Mutations in a nanobody directed at a Pseudomonas HPt domain-containing protein

The target is an HPt domain-containing protein from an unclassified Pseudomonas.

Target sequence: MDALLLPVALREVFISTLRADIQRIEIALDTGNTLHAAQCFHSVAGALGVVNALPLARACVELENQLREQRPGSGLELQARQLAQRLTLFLDQLEQ

Starting nanobody, numbered sequentially rather than by an antibody scheme: EVQLVESGGGLVQAGGSLRLSCVASGITISFSSTAWYRQPPGNERDWVATIFSDRTAYADSVKGRFTVSRDNAKNTLYLQMNSLEPEDTATYYCWDYLDRIWGQGTLVTVSS

All structures and effects on binding described here are computed, not measured.

Trial 1. Together, F52V, Y97R and L98F are predicted to bind far worse than the starting design, which is the initial reference. In the reference, F52 of CDR2 rests on a largely nonpolar patch of target L10, V13, F14, T17, A47 and V50. In CDR3, Y97 covers target G49 and V50, and L98 also meets G49. The variant cannot be placed reliably on the target. Lost nonpolar packing is a plausible cause, but no mutation can be singled out.

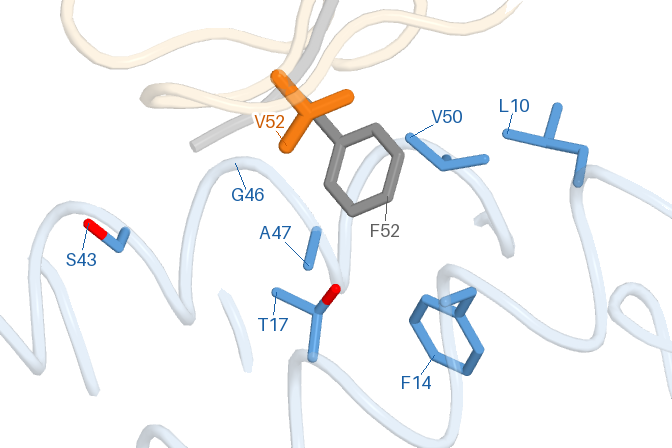
F52V laid onto the reference pose near target L10, F14, T17 and V50, with the old side chain in gray, the new one in orange and target residues in blue. Throughout, dashed lines are the polar contacts of just the one model drawn; the text counts only contacts that most of the models share.

Trial 2. S53L is predicted to impair binding severely. S53 in CDR2 forms a hydrogen bond to the backbone of target S43, and with leucine no dependable complex emerges. A position so close to a target helix probably lacks room for a larger side chain.

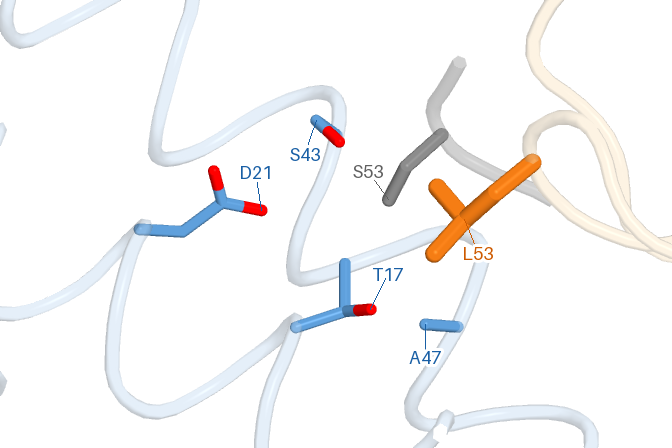
S53L beside target T17, D21, S43 and A47.

Trial 3. With S33V, predicted binding is much weaker. S33 in CDR1 lies against target G46 and hydrogen bonds to its backbone, whereas the valine variant has no clear binding mode. Glycine leaves a helix backbone accessible, and valine lacks the hydroxyl to bond with it, which may explain the loss.

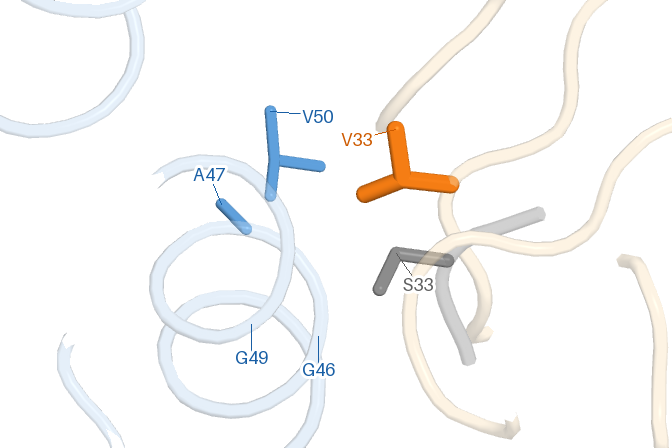
S33V with target G46, A47, G49 and V50.

Trial 4. The Y97L variant is predicted to bind far worse. Y97 lies over target G49 and V50, and its replacement leaves the nanobody's placement uncertain. Leucine is also hydrophobic, so the shallow surface at G49 may call for the particular shape and reach of tyrosine.

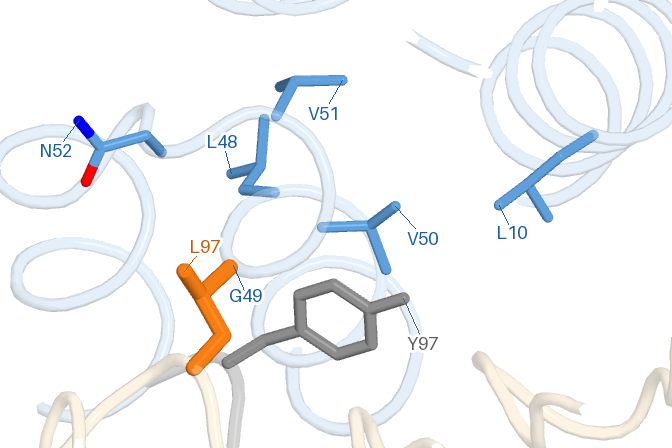
Y97L laid onto the reference pose near target L10, G49, V50 and N52.

Trial 5. Combining S33N, S53F and R100P greatly weakens predicted binding. The original residues hydrogen bond to the target backbone at G46, S43 and G49, respectively, and R100 in CDR3 also touches target N52 and L54. The new contacts cannot be assigned with confidence. Crowding at 33 or 53 and a proline constraint on CDR3 are all possible causes.

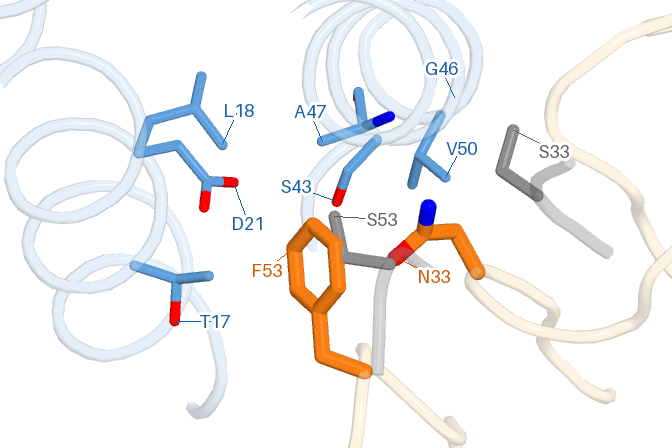
S53F and S33N near target T17, D21, S43, G46 and A47.

Trial 6. R100L alone is predicted to impair binding. Arginine bonds to the backbone of target G49 while lying along N52 and L54, and the leucine variant has no well-defined pose. This partly polar site appears to suit a long hydrogen-bond donor better than a shorter hydrocarbon.

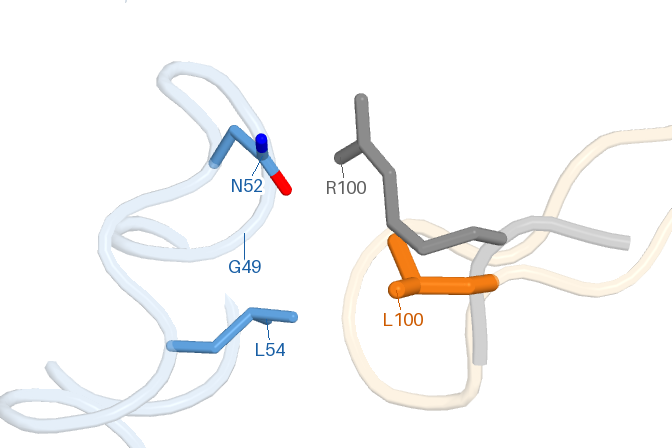
R100L beside target G49, N52 and L54.

Trial 7. Predicted binding is far weaker with S53N and R100Y. Both replace residues that bond to the target backbone, at S43 and G49, and no reliable arrangement results. The new side chains can also form hydrogen bonds, which suggests that size and geometry matter at one or both positions.

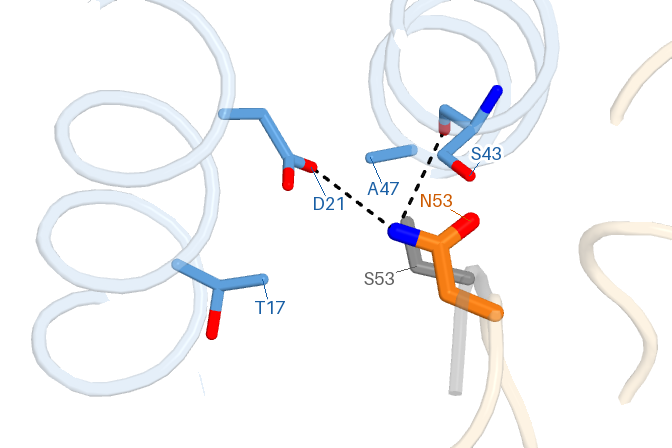
S53N with target T17, D21, S43 and A47.

Trial 8. T34L, S53G and L98Y together are predicted to improve binding, and this variant becomes the reference. Y98 keeps leucine's contact with target G49 and adds a hydrogen bond to the backbone of A45. G53 gives up the bond to target S43, so that bond is dispensable here, while residue 34 in CDR1 has no persistent target contact before or after. The new bond may contribute, although this trial does not separate the mutations.

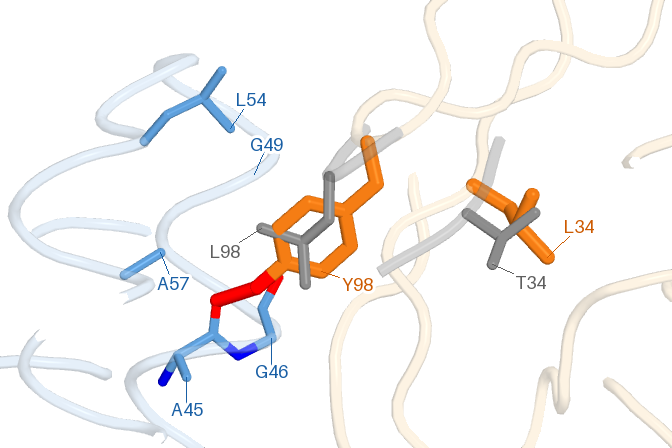
L98Y and T34L, shown with target A45, G46, G49, L54 and A57.

Trial 9. The F31G variant is predicted to bind worse than the new reference. F31 in CDR1 leans on target H42, whereas glycine only grazes H42 and G46. In this background, removing the ring seems to cost packing that nothing else replaces.

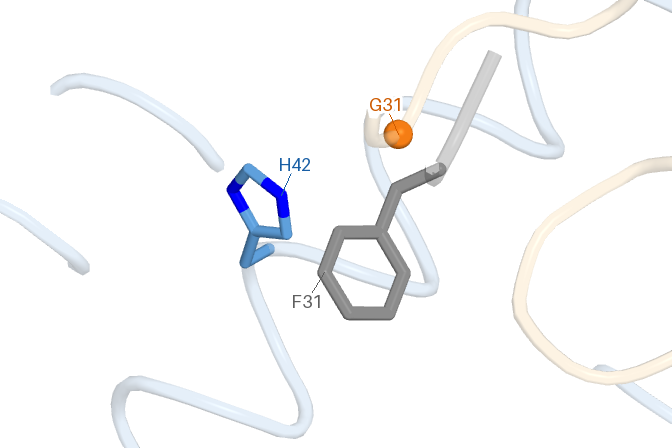
F31G next to target H42.

Trial 10. T50F makes predicted binding much weaker. T50 in CDR2 sits against target L10, and the phenylalanine variant finds no convincing fit. Although a ring suits a leucine neighbour chemically, it is probably too bulky for this space.

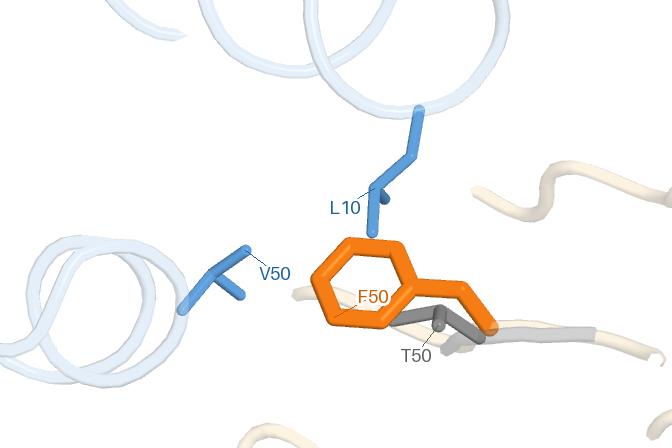
T50F laid onto the reference pose beside target L10 and V50.

Trial 11. The combination of T50F, R55H and R100Q is predicted to impair binding greatly. In the reference, T50 meets target L10, R55 in CDR2 lies along target V13 and T17 and hydrogen bonds to T17, and R100 now bonds to the backbone of target M1. The variant's contacts are uncertain. T50F is very damaging by itself, so little can be inferred about the other mutations.

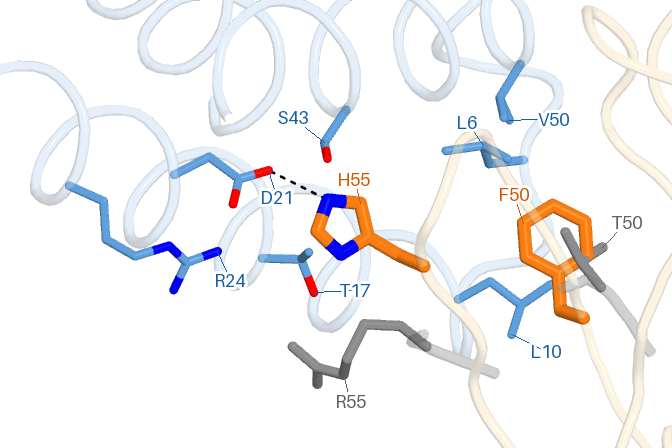
R55H and T50F near target L10, T17, D21 and V50.

Trial 12. S33T, F52M and Y98R leave predicted binding about the same, and the reference is retained. T33 contacts target G46 and A47, with the backbone hydrogen bond moving from G46 to A47. M52 keeps phenylalanine's contacts with target V13, F14, T17 and A47, but not V50. R98 exchanges tyrosine's interactions with target A45 and G49 for contact with G46 and a salt bridge to E64. Elsewhere, binder F31 reaches target Q39, R55 bonds to target S16, and binder A57 meets target A9. Gains and losses may cancel. Because threonine resembles valine in shape, the contrast with S33V suggests that the hydroxyl matters.

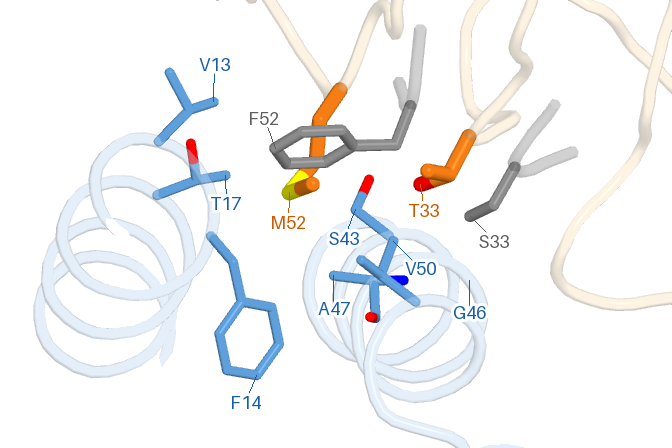
F52M and S33T among target V13, F14, T17, G46, A47 and V50.

Trial 13. With F31Q and A57W, the nanobody is predicted to bind far worse. In the reference, F31 touches target H42, and binder A57 in CDR2 fits against target L10 and V13. No trustworthy complex is obtained for the variant. Tryptophan may overfill the space that alanine occupies, though losing the F31 ring could also contribute.

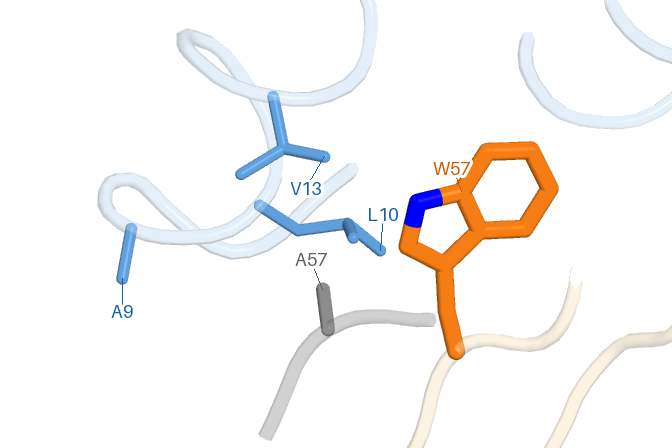
Binder A57W facing target A9, L10 and V13.

Trial 14. R55T paired with Y97H is predicted to impair binding sharply. R55 engages target V13 and T17, Y97 covers target G49 and V50, and the positions of their replacements are unresolved. As with Y97L, a smaller residue at 97 may cover the surface poorly, but the shorter reach of T55 is another possible cause.

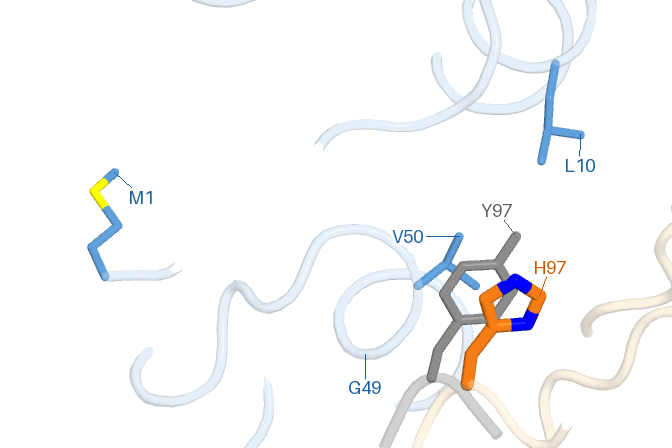
Y97H near target M1, L10, G49 and V50.

Trial 15. Predicted binding is much weaker after F31I, T50G and Y98K. These mutations alter the residues that meet target H42, L10, and A45 and G49, respectively, and the variant has no credible pose. Glycine removes the side chain facing L10, and aromatic rings disappear from CDR1 and CDR3, but the share of each change is unknown.

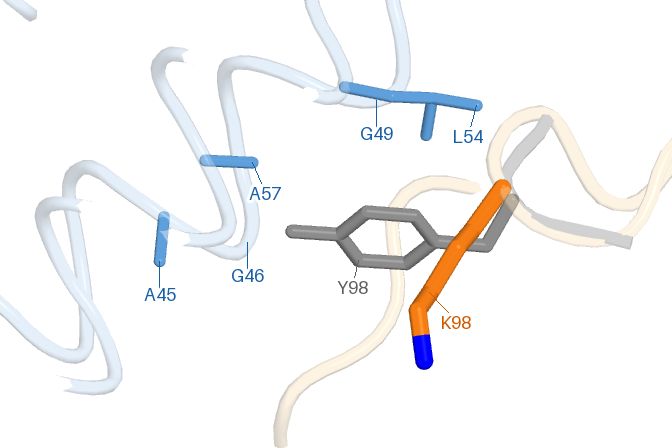
Y98K laid onto the reference pose near target A45, G46, G49, L54 and A57.

Trial 16. The variant carrying F31Y and Y98R is predicted to bind worse. Y31 retains contact with target H42 and both touches and hydrogen bonds to Q39. R98 loses tyrosine's bond to target A45 but bonds to H42, lies against H42, A45, G46 and V61, and forms a salt bridge with E64. Binder R55 and R100 gain bonds to target S16 and N52. However, S33 now touches target G46 without bonding to its backbone, and F52 loses target A47. The added polar contacts may not compensate for a poorer central fit.

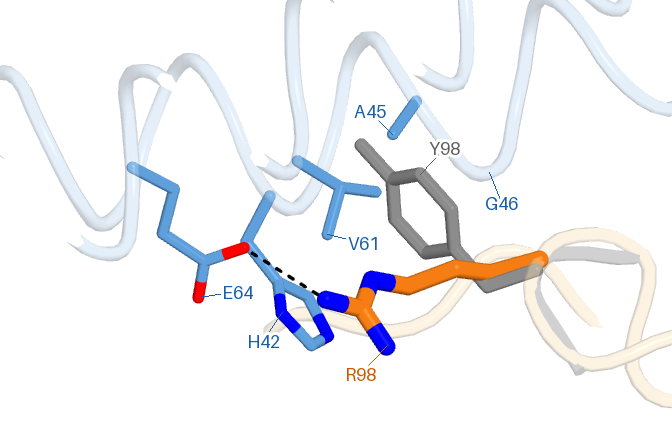
Y98R with target H42, A45, G46, V61 and E64, the reference binder laid onto the new pose.

Trial 17. Y98L, which restores the starting residue, is predicted to impair binding. Tyrosine bonds to the backbone of target A45 and rests on G49, while leucine only brushes target A45, G49, L54 and A57. This isolated reversal supports a contribution from Y98 to the gain in trial 8.

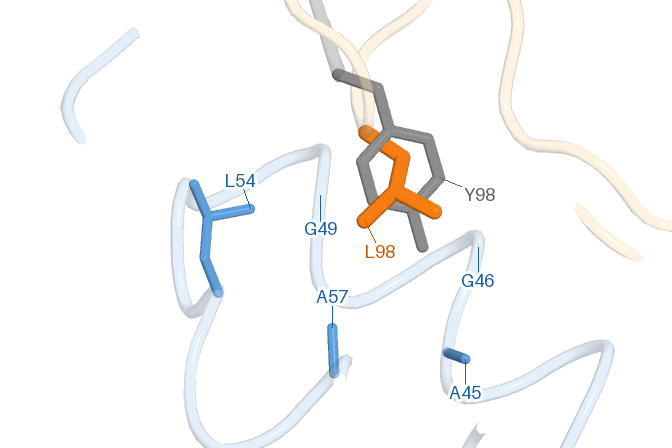
Y98L beside target A45, G46, G49, L54 and A57.

Trial 18. With F52I, predicted binding is stronger, and the variant becomes the reference. Isoleucine contacts the same target residues as phenylalanine: V13, F14, T17, A47 and V50. Nearby, R55 gains a hydrogen bond to target S16, and binder A57 gains contact with target A9. The patch therefore does not appear to need an aromatic ring. The unchanged partners at 52 do not explain the gain, though a more compact side chain may let CDR2 settle better.

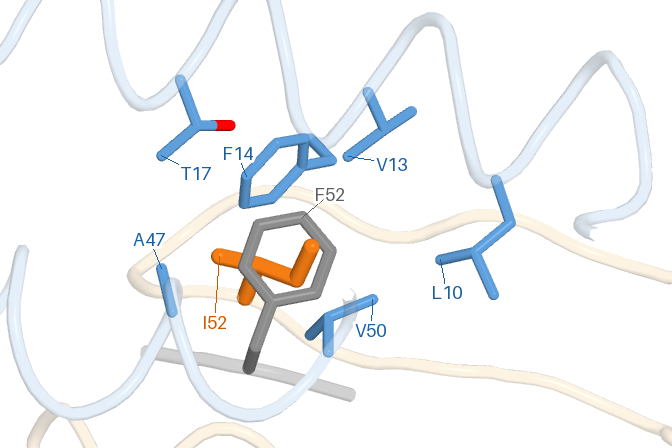
F52I among target L10, V13, F14, T17, A47 and V50.

Trial 19. F31G and Y98L together are predicted to improve binding, and both are carried forward. G31 only skims target H42 and S43, where F31 rested on H42, but the backbone of binder S30 now hydrogen bonds to H42, and S33 gains packing against target G46. In the I52 reference, Y98 contacts target A45, G46 and A57 without its earlier hydrogen bond, and L98 keeps A45 and G46. Each mutation was unfavorable alone in the F52 background, so their effects seem to depend on I52, on each other, or on both. Tyrosine may now have less to offer, while glycine may let the CDR1 backbone approach the target.

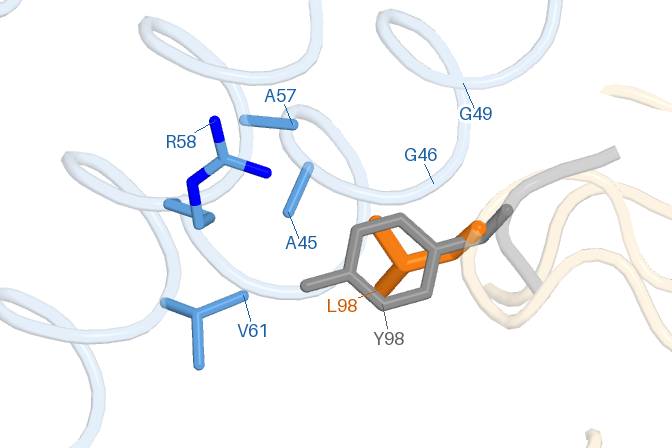
Y98L near target A45, G46, G49, A57 and V61.

The best design overall comes from trial 19 and is predicted to bind far better than the starting nanobody, with a confidently modelled interface. It carries F31G, T34L, F52I and S53G, with position 98 back at leucine.

Final sequence: EVQLVESGGGLVQAGGSLRLSCVASGITISGSSLAWYRQPPGNERDWVATIIGDRTAYADSVKGRFTVSRDNAKNTLYLQMNSLEPEDTATYYCWDYLDRIWGQGTLVTVSS

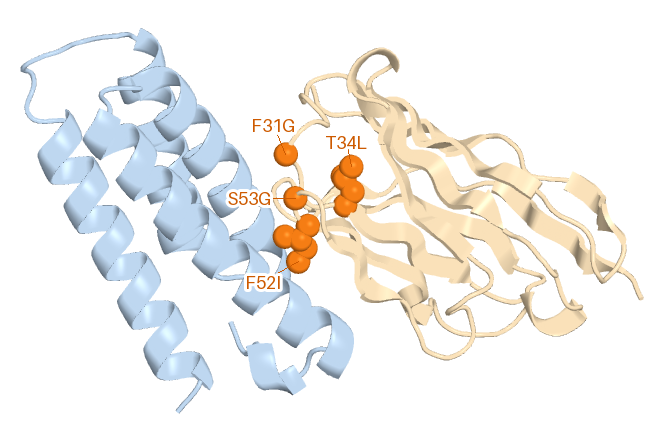
The whole final complex, with the target in pale blue, the binder in pale orange and side chains that differ from the start as orange spheres.

For this target, the predictions favor compact nonpolar packing on the helices combined with hydrogen bonds to accessible backbone. Binder position 52 suits a hydrophobic side chain, isoleucine more than phenylalanine, against target V13, F14, T17, A47 and V50. Binder T50 and A57 cover target L10 together with the untested framework residue W47, and appear best kept small. Position 53 likewise favors glycine or serine. Position 33 favors a small hydroxyl-bearing residue that can bond to the target backbone at G46 or A47. In CDR3, the preferred residues are Y97 over target G49 and V50, and R100, which in the final design bonds to the G49 backbone and to N52. R55 supplies a bond to target S16, although its contribution is never isolated.

Positions 31 and 98 depend on context: F31 and Y98 are favored alongside F52, whereas the pair G31 and L98 does better alongside I52. The predictions argue against bulk at 50 and 53, and less directly at 57, and against aliphatic replacements for S33, Y97 or R100. They also show no net benefit from variants that reach target E64 with a salt bridge, so preserving the central fit appears more useful than adding contacts at the edge.